User: The target is the flagellar assembly factor FliW from Campylobacter jejuni.

Target sequence: MTLAVKCPILGFEETKNMEFSTIDEVFVRLKSLDGKDFSFVLINPYLIRPDYEFDIPTYYQELLSLTPESNMKIFNIVAIAKSIEESTVNFLAPVVINLDNNTMVQVILDTVNYPDFFQADQIANYIKK

Starting minibinder: MSKEEKRKVASEIAKGQLKEKKFYDPDNLKSLYLFGRFIALIIYQELEIDDDYFEEKFEDLGEDLDKVKNVDEMIKAFDKFIENL

Co-folded model of the target and the binder:
Amino acid sequence: MTLAVKCPILGFEETKNMEFSTIDEVFVRLKSLDGKDFSFVLINPYLIRPDYEFDIPTYYQELLSLTPESNMKIFNIVAIAKSIEESTVNFLAPVVINLDNNTMVQVILDTVNYPDFFQADQIANYIKK
Amino acid sequence: MSKEEKRKVASEIAKGQLKEKKFYDPDNLKSLYLFGRFIALIIYQELEIDDDYFEEKFEDLGEDLDKVKNVDEMIKAFDKFIENL
Repeated sequence: MTLAVKCPILGFEETKNMEFSTIDEVFVRLKSLDGKDFSFVLINPYLIRPDYEFDIPTYYQELLSLTPESNMKIFNIVAIAKSIEESTVNFLAPVVINLDNNTMVQVILDTVNYPDFFQADQIANYIKK
Repeated sequence: MSKEEKRKVASEIAKGQLKEKKFYDPDNLKSLYLFGRFIALIIYQELEIDDDYFEEKFEDLGEDLDKVKNVDEMIKAFDKFIENL
């Protein structure tokens, strides 16, 4: 399914449309449809960090036309390396999707408000639990 | 890369990662499942498989991984996945 990018993604500011696909119950993929040719693999954060929670800034809520009834999904970009030990997840910049209108943004959270959210957190720290 | 080379690399990655006992709990089914899914993604990165083709094989592996109860069954699931590459 195609998602409209409602706020420029850092480093990929010319991309306005991405293809969303489900890999499995753990991972999803976002693939660029315009701009640079790239893709992200993303994880459902609840599976690895059940207490992962944040307030979506109003600016992003308006861009997505979010309401309390919206079918909203949250995913985190993963960087899969040669080993689990070297692989990371970005908890500081979640991707928020409104499935009712097929829109998305990457939210950039404030490190002052979320000091334990890291851009390159080690995935291995979350699998054993 | 030939099919045989792909199978060898995938097998080496799966066996190598499963030896890293400190990064998963073999007695916790959720931990084992998540670890198995990460191994599959590492293999994806290393083999340069076509995304559509790998998505199909990944779905088949996922169905097998949903059923594993221990490390030996996870090894068997990866052996089956590798054979179908």

Model: Every structure and every effect on binding described here comes from computation, not experiment.

User: What do the binder substitutions F23Y and D66Y do in the first round?

Model: Predicted binding stays about the same. In a binder loop, Y23 keeps the old ring's packing against target E85 and A124, reaches I84 and hydrogen-bonds to E85. In helix 3, Y66 removes a negative charge near target E25 but hardly contacts it. Neither substitution is kept.

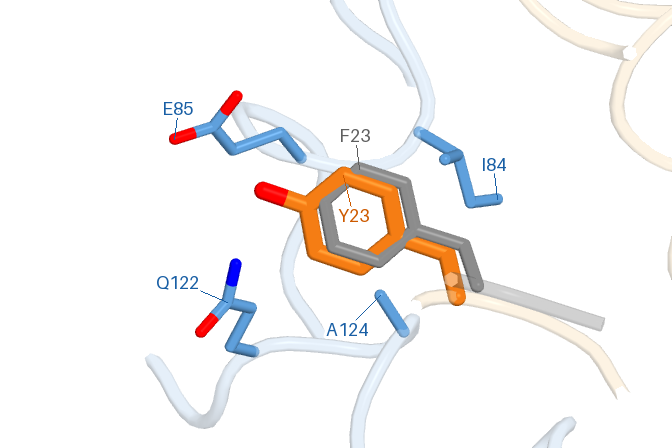
F23Y beside target I84, E85 and A124, with the old side chain gray, the new one orange and target residues blue. These views use one predicted model apiece and draw its polar contacts as dashes; the text counts only contacts that most of the models share.

User: What about Y33K with F38Q?

Model: The pair is predicted to bind far worse, and no reliable pose emerges. Both sit in helix 2, where Y33 rests on target V26 and F38 lies among target F27, I43, I80, I84, I123 and I127. A polar glutamine probably suits that hydrophobic pocket badly, though Y33K may share the blame.

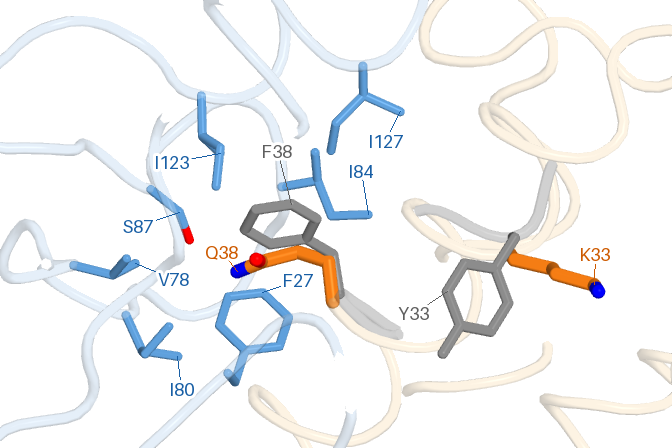
F38Q and Y33K, with target F27, I80, I84, I123 and I127.

User: And F23R with D51E?

Model: This is a poorer predicted binder. R23 forms a salt bridge with target E85, and E51 in helix 3 forms one with target R29. However, position 23 leaves target A124, and binder F35 loses target I127. Exposed charge pairs may not repay the lost packing.

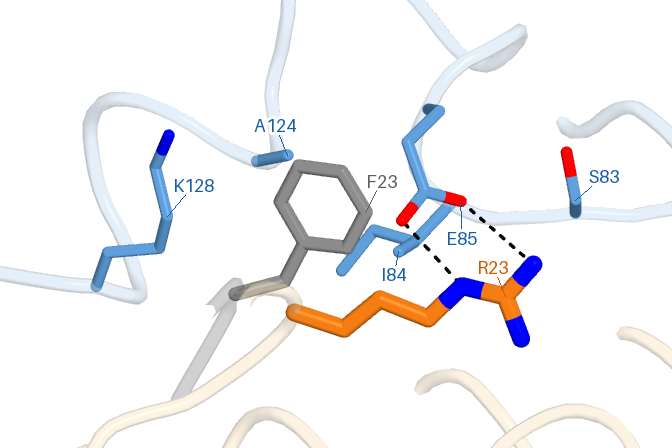
F23R near target I84, E85 and A124.

User: How does F23Y fare alongside I39A?

Model: It underperforms badly in silico. Y23 again hydrogen-bonds to target E85, while position 39 only grazes target I84 before and after. Since F23Y is tolerated with D66Y, suspicion falls on I39A. Isoleucine may brace helix 2, whose F35 and R37 now lose packing against the target.

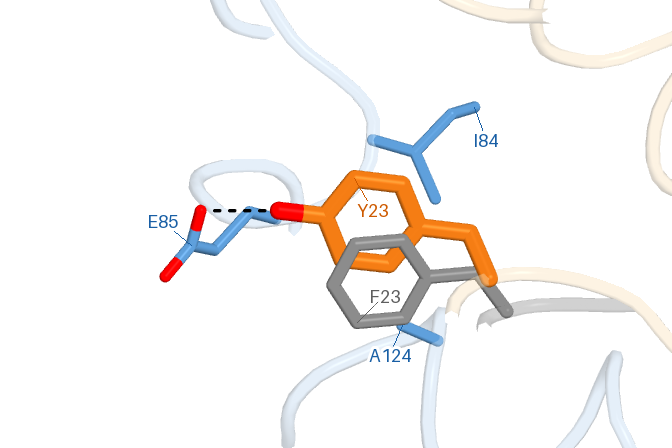
F23Y with target I84, E85 and A124.

User: What happens with S31V and L41Y?

Model: They are predicted to destabilize the complex greatly. Valine lacks the hydroxyl with which S31 can hydrogen-bond to the backbone of target I127, and binder K30 also loses its bond to the target L47 backbone. Y41 keeps leucine's contacts with target F27, V41 and I80 and adds I23, but its bulk may displace the helix.

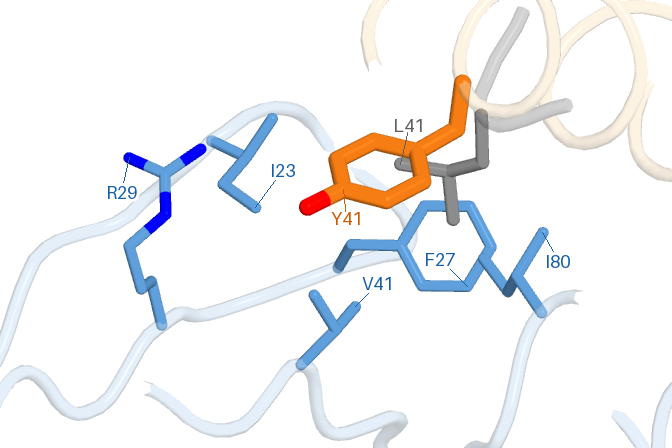
L41Y among target I23, F27, V41 and I80.

User: Do I42V and Q45R change anything?

Model: The design performs about equally in silico, so the running best stands. In helix 2, the shorter V42 keeps target K82 but loses S83, and R45 has little of glutamine's contact with target I80. Those particular contacts seem dispensable.

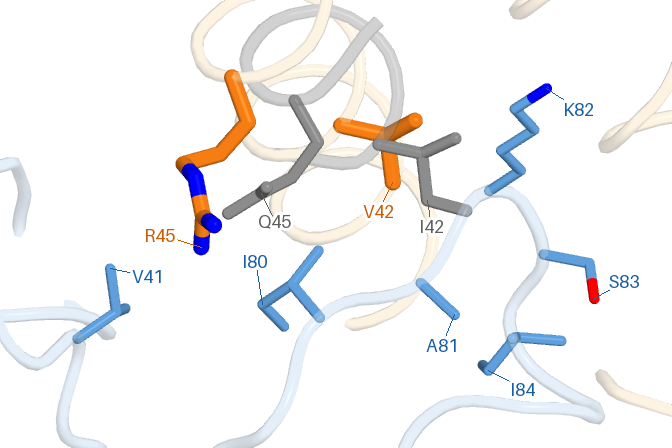
I42V and Q45R near target I80, K82 and S83.

User: What about Q17F with D66N?

Model: This is a better predicted binder and becomes the running best. In helix 1, F17 trades a hydrogen bond to the backbone of target I84 for packing on that residue, and still touches S83. N66 replaces a likely repulsion from target E25 with a hydrogen bond, and binder R37 gains a salt bridge to E25. Either substitution could be responsible.

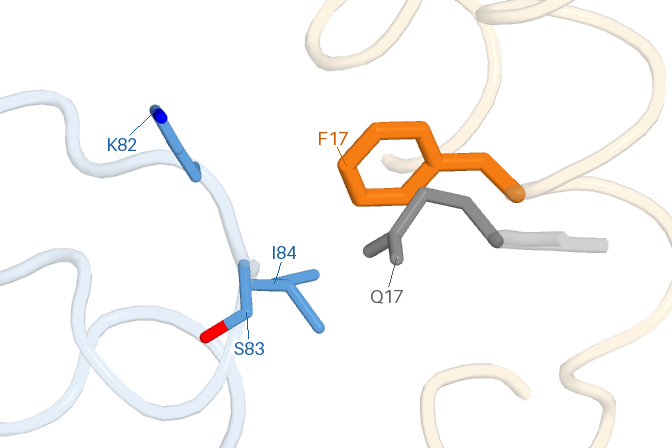
Q17F beside target K82, S83 and I84.

User: Building on that, what do K30D and R37Y do?

Model: Predicted binding is much worse. In helix 2, D30 touches target L47 but loses lysine's hydrogen bond to its backbone. Y37 hydrogen-bonds to target D24, yet gives up the salt bridges to D24 and E25. Losing two positive charges, one facing an acidic loop, is a plausible cause.

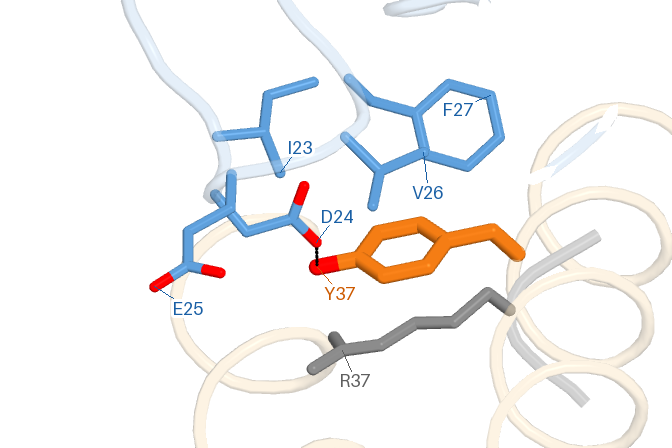
R37Y with target D24, E25, V26 and F27.

User: And F23W with L41E?

Model: The result is a far poorer predicted binder. W23 retains target I84 and E85 and adds A124. E41 reaches target R29 for a salt bridge, but brings a carboxylate against target F27, V41 and I80. The cost of shielding that charge from water is the likelier problem, though it is not isolated.

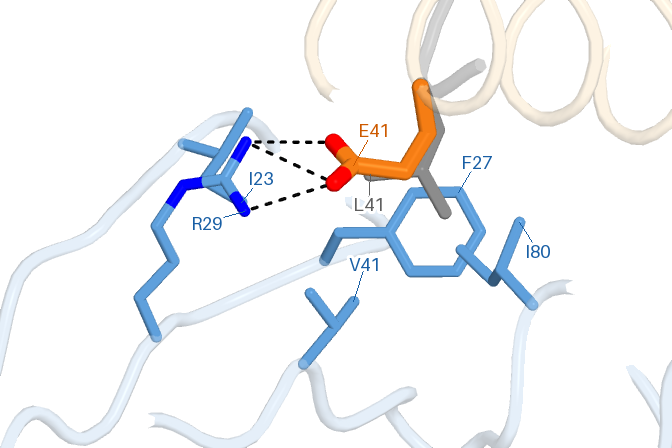
L41E with target F27, R29, V41 and I80.

User: How do K30M and Y44L fare?

Model: They underperform the running best in silico. M30 cannot make a side-chain hydrogen bond to the target L47 backbone and finds no lasting contact. Farther along helix 2, L44 only brushes target I23, which the tyrosine packs against. Both losses may matter.

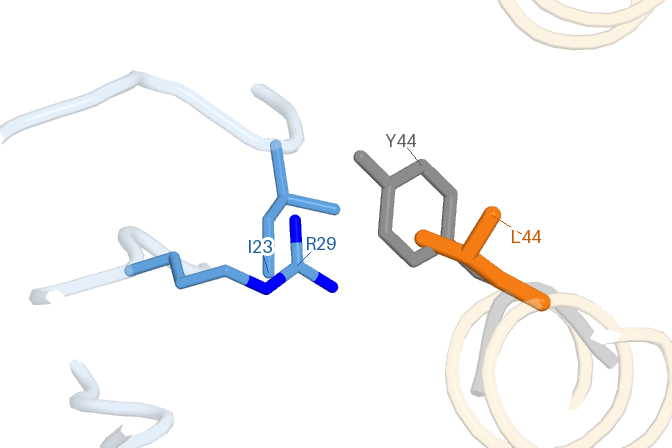
Y44L near target I23 and R29.

User: What about L34K with F38M?

Model: The complex is predicted to be strongly destabilized. K34 keeps target I127, adds L47 and hydrogen-bonds to the backbones of Y126 and K129, while M38 retains most of phenylalanine's neighbors. Binder K30 does lose its backbone bond, but the contacts alone hardly explain the drop. This hydrophobic surface may prefer an uncharged leucine and a rigid ring.

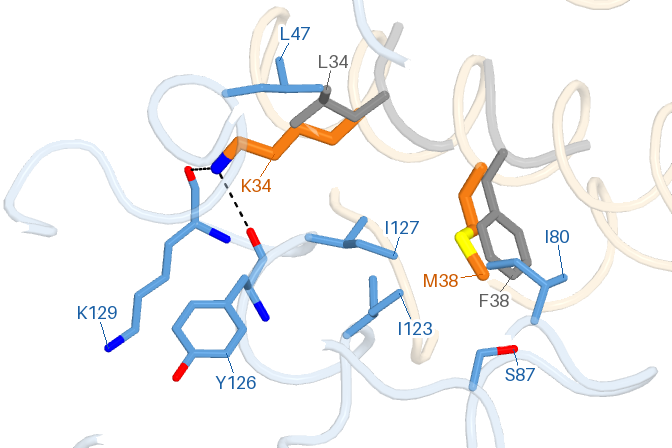
F38M and L34K with target L47, I80, I123, Y126, I127 and K129.

User: What follows from F23L and R37Q?

Model: The design is predicted to bind far worse, with no dependable pose to inspect. The substitutions remove the ring against target I84 and E85 and the charge that pairs with target D24 and E25. As with R37Y, losing the arginine coincides with a steep drop, though never in isolation.

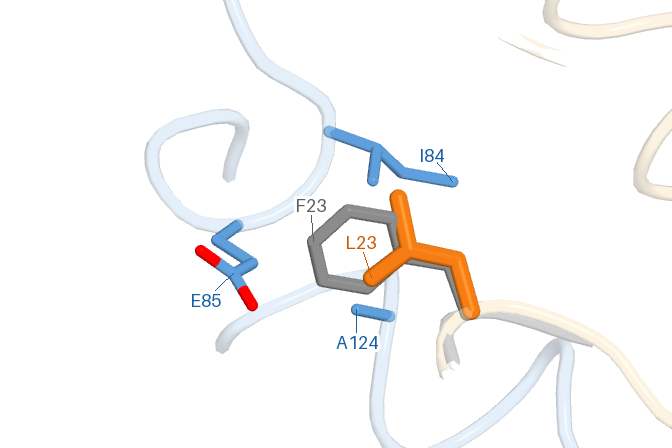
F23L beside target I84, E85 and A124.

User: And F35Y with Q45E?

Model: These outperform the running best in silico and are carried forward. Y35 preserves the ring's packing on target I84 and I127. Where Q45 only skims target V41, E45 packs against it and forms a salt bridge with target R29. That charge pair is the visible gain, although the tyrosine may contribute.

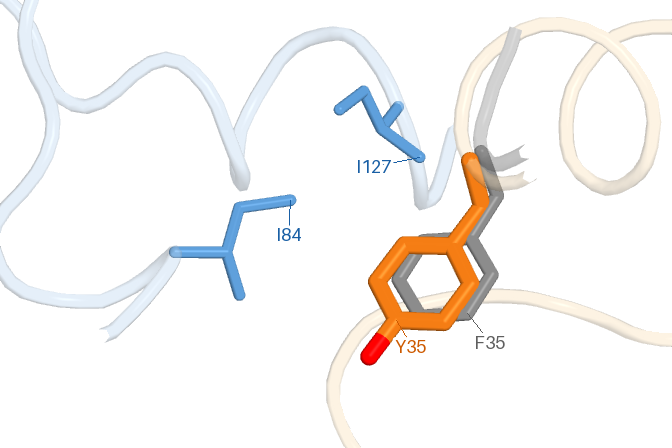
F35Y with target I84 and I127.

User: What do N28D and E45N do?

Model: They make a much poorer predicted binder. In the loop before helix 2, D28 loses asparagine's faint contact with target K129. The shorter, neutral N45 gives up both target R29 and V41. The lost salt bridge may matter, but the drop cannot be assigned to it alone.

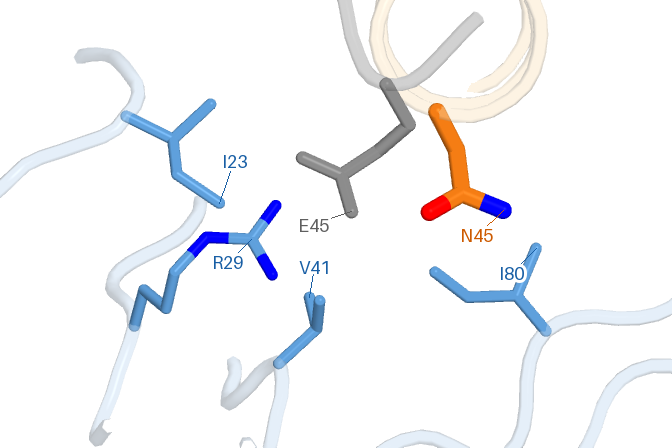
E45N near target R29, V41 and I80.

User: How about L41G with F58V?

Model: The pair is predicted to destabilize the complex severely, leaving no trustworthy pose. Glycine removes the side chain that covers target I23, F27, V41 and I80, and tends to weaken helices. In helix 3, valine replaces a ring resting on target I23. Both probably strip packing from the same patch.

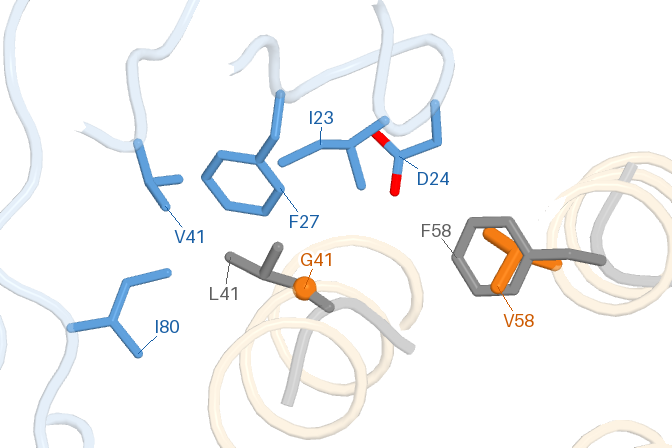
L41G and F58V with target I23, F27, V41 and I80.

User: What happens with F17E and E55D?

Model: This design is predicted to bind better and becomes the running best. E17 packs on target S83 and I84 and restores the hydrogen bond to the I84 backbone that glutamine makes, so a ring is apparently unnecessary here. In helix 3, E55 has no persistent contact in the preceding running best, whereas D55 packs on target I23 and forms a salt bridge with R29. Binder Y33 and L34 also gain target L47, though R37 loses its bridge to target E25. The two substitutions' shares are unresolved.

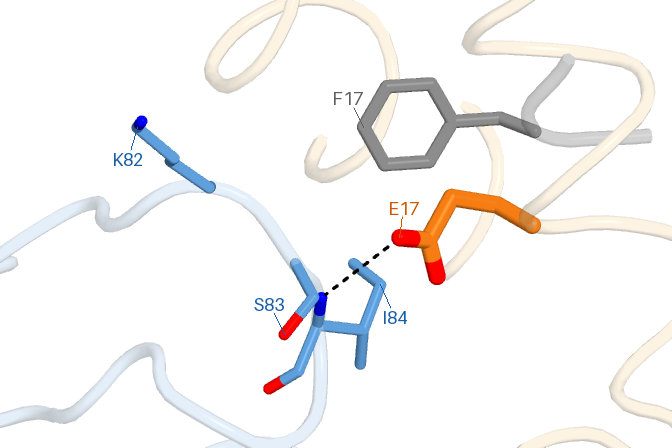
F17E beside target K82, S83 and I84.

User: And Y53P with E59K?

Model: They fall far behind in silico. Position 53 has no stable target contact either way, but proline probably disrupts helix 3. K59 loses glutamate's packing on target I23, and several helix 2 contacts with the target shift.

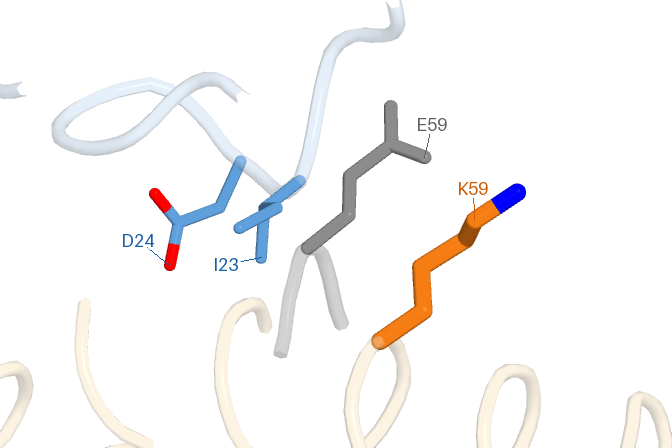
E59K near target I23 and D24.

User: What about E59K with E46V?

Model: This is predicted to bind worse. In helix 2, V46 packs on target K82, which E46 scarcely reaches, but K59 only grazes target T22 and I23, and binder Y33 and L34 lose target L47. E59K is thus suspect in both rounds, and the steeper fall with Y53P fits added damage from proline.

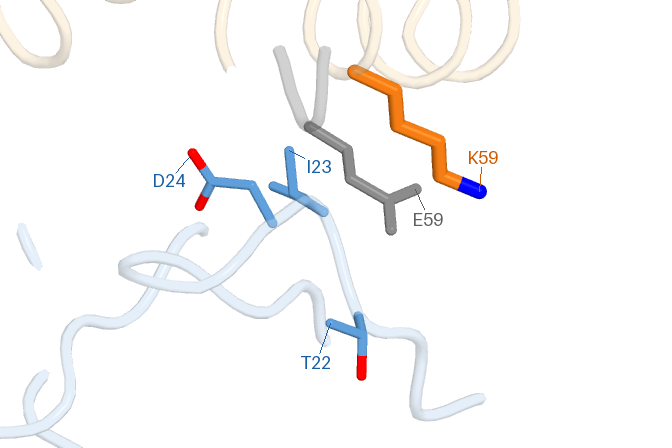
E59K with target T22, I23 and D24.

User: Which design comes out best overall?

Model: The one from the F17E and E55D round. Relative to the start it carries Q17E, F35Y, Q45E, E55D and D66N, and it is a far better predicted binder, with a confidently modelled interface.

Final sequence: MSKEEKRKVASEIAKGELKEKKFYDPDNLKSLYLYGRFIALIIYEELEIDDDYFDEKFEDLGEDLNKVKNVDEMIKAFDKFIENL

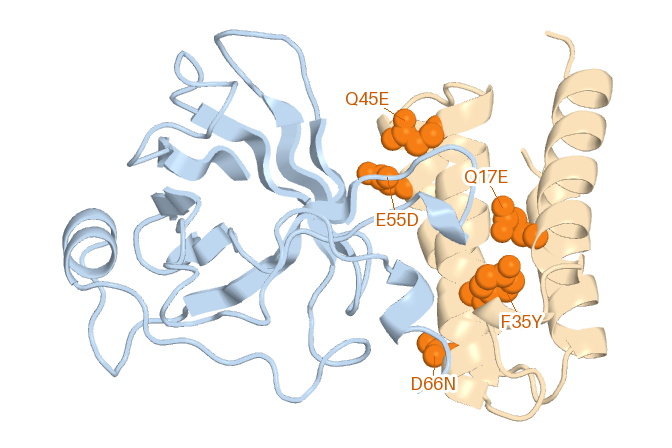
The final complex, with the target pale blue, the binder pale orange and side chains that differ from the start as orange spheres.

User: What does this target want from a binder?

Model: The predictions favor a hydrophobic face on helix 2, although paired substitutions make individual preferences tentative. Binder F38 sits among target F27, I43, I84, I123 and I127, and binder L41 covers target F27, V41 and I80. Binder Y33, L34, Y35 and I42 extend that face, with rings at 23 and 58 on its flanks.

Around it, they favor well-placed polar groups. Binder E17, K30 and S31 hydrogen-bond to the target backbone at I84, L47 and I127, respectively, and binder R37 pairs with target D24. Acidic side chains suit the area around target R29, which binder D51 and D55 engage in the final model, while E45 rests on target I80 instead. Neutral N66 avoids a like charge beside target E25.

The predictions argue against charged or polar side chains at 34, 38 and 41, removing R37, shrinking I39 or L41, lysine at 59 and proline within helix 3. A new salt bridge rarely seems to repay disturbed hydrophobic packing.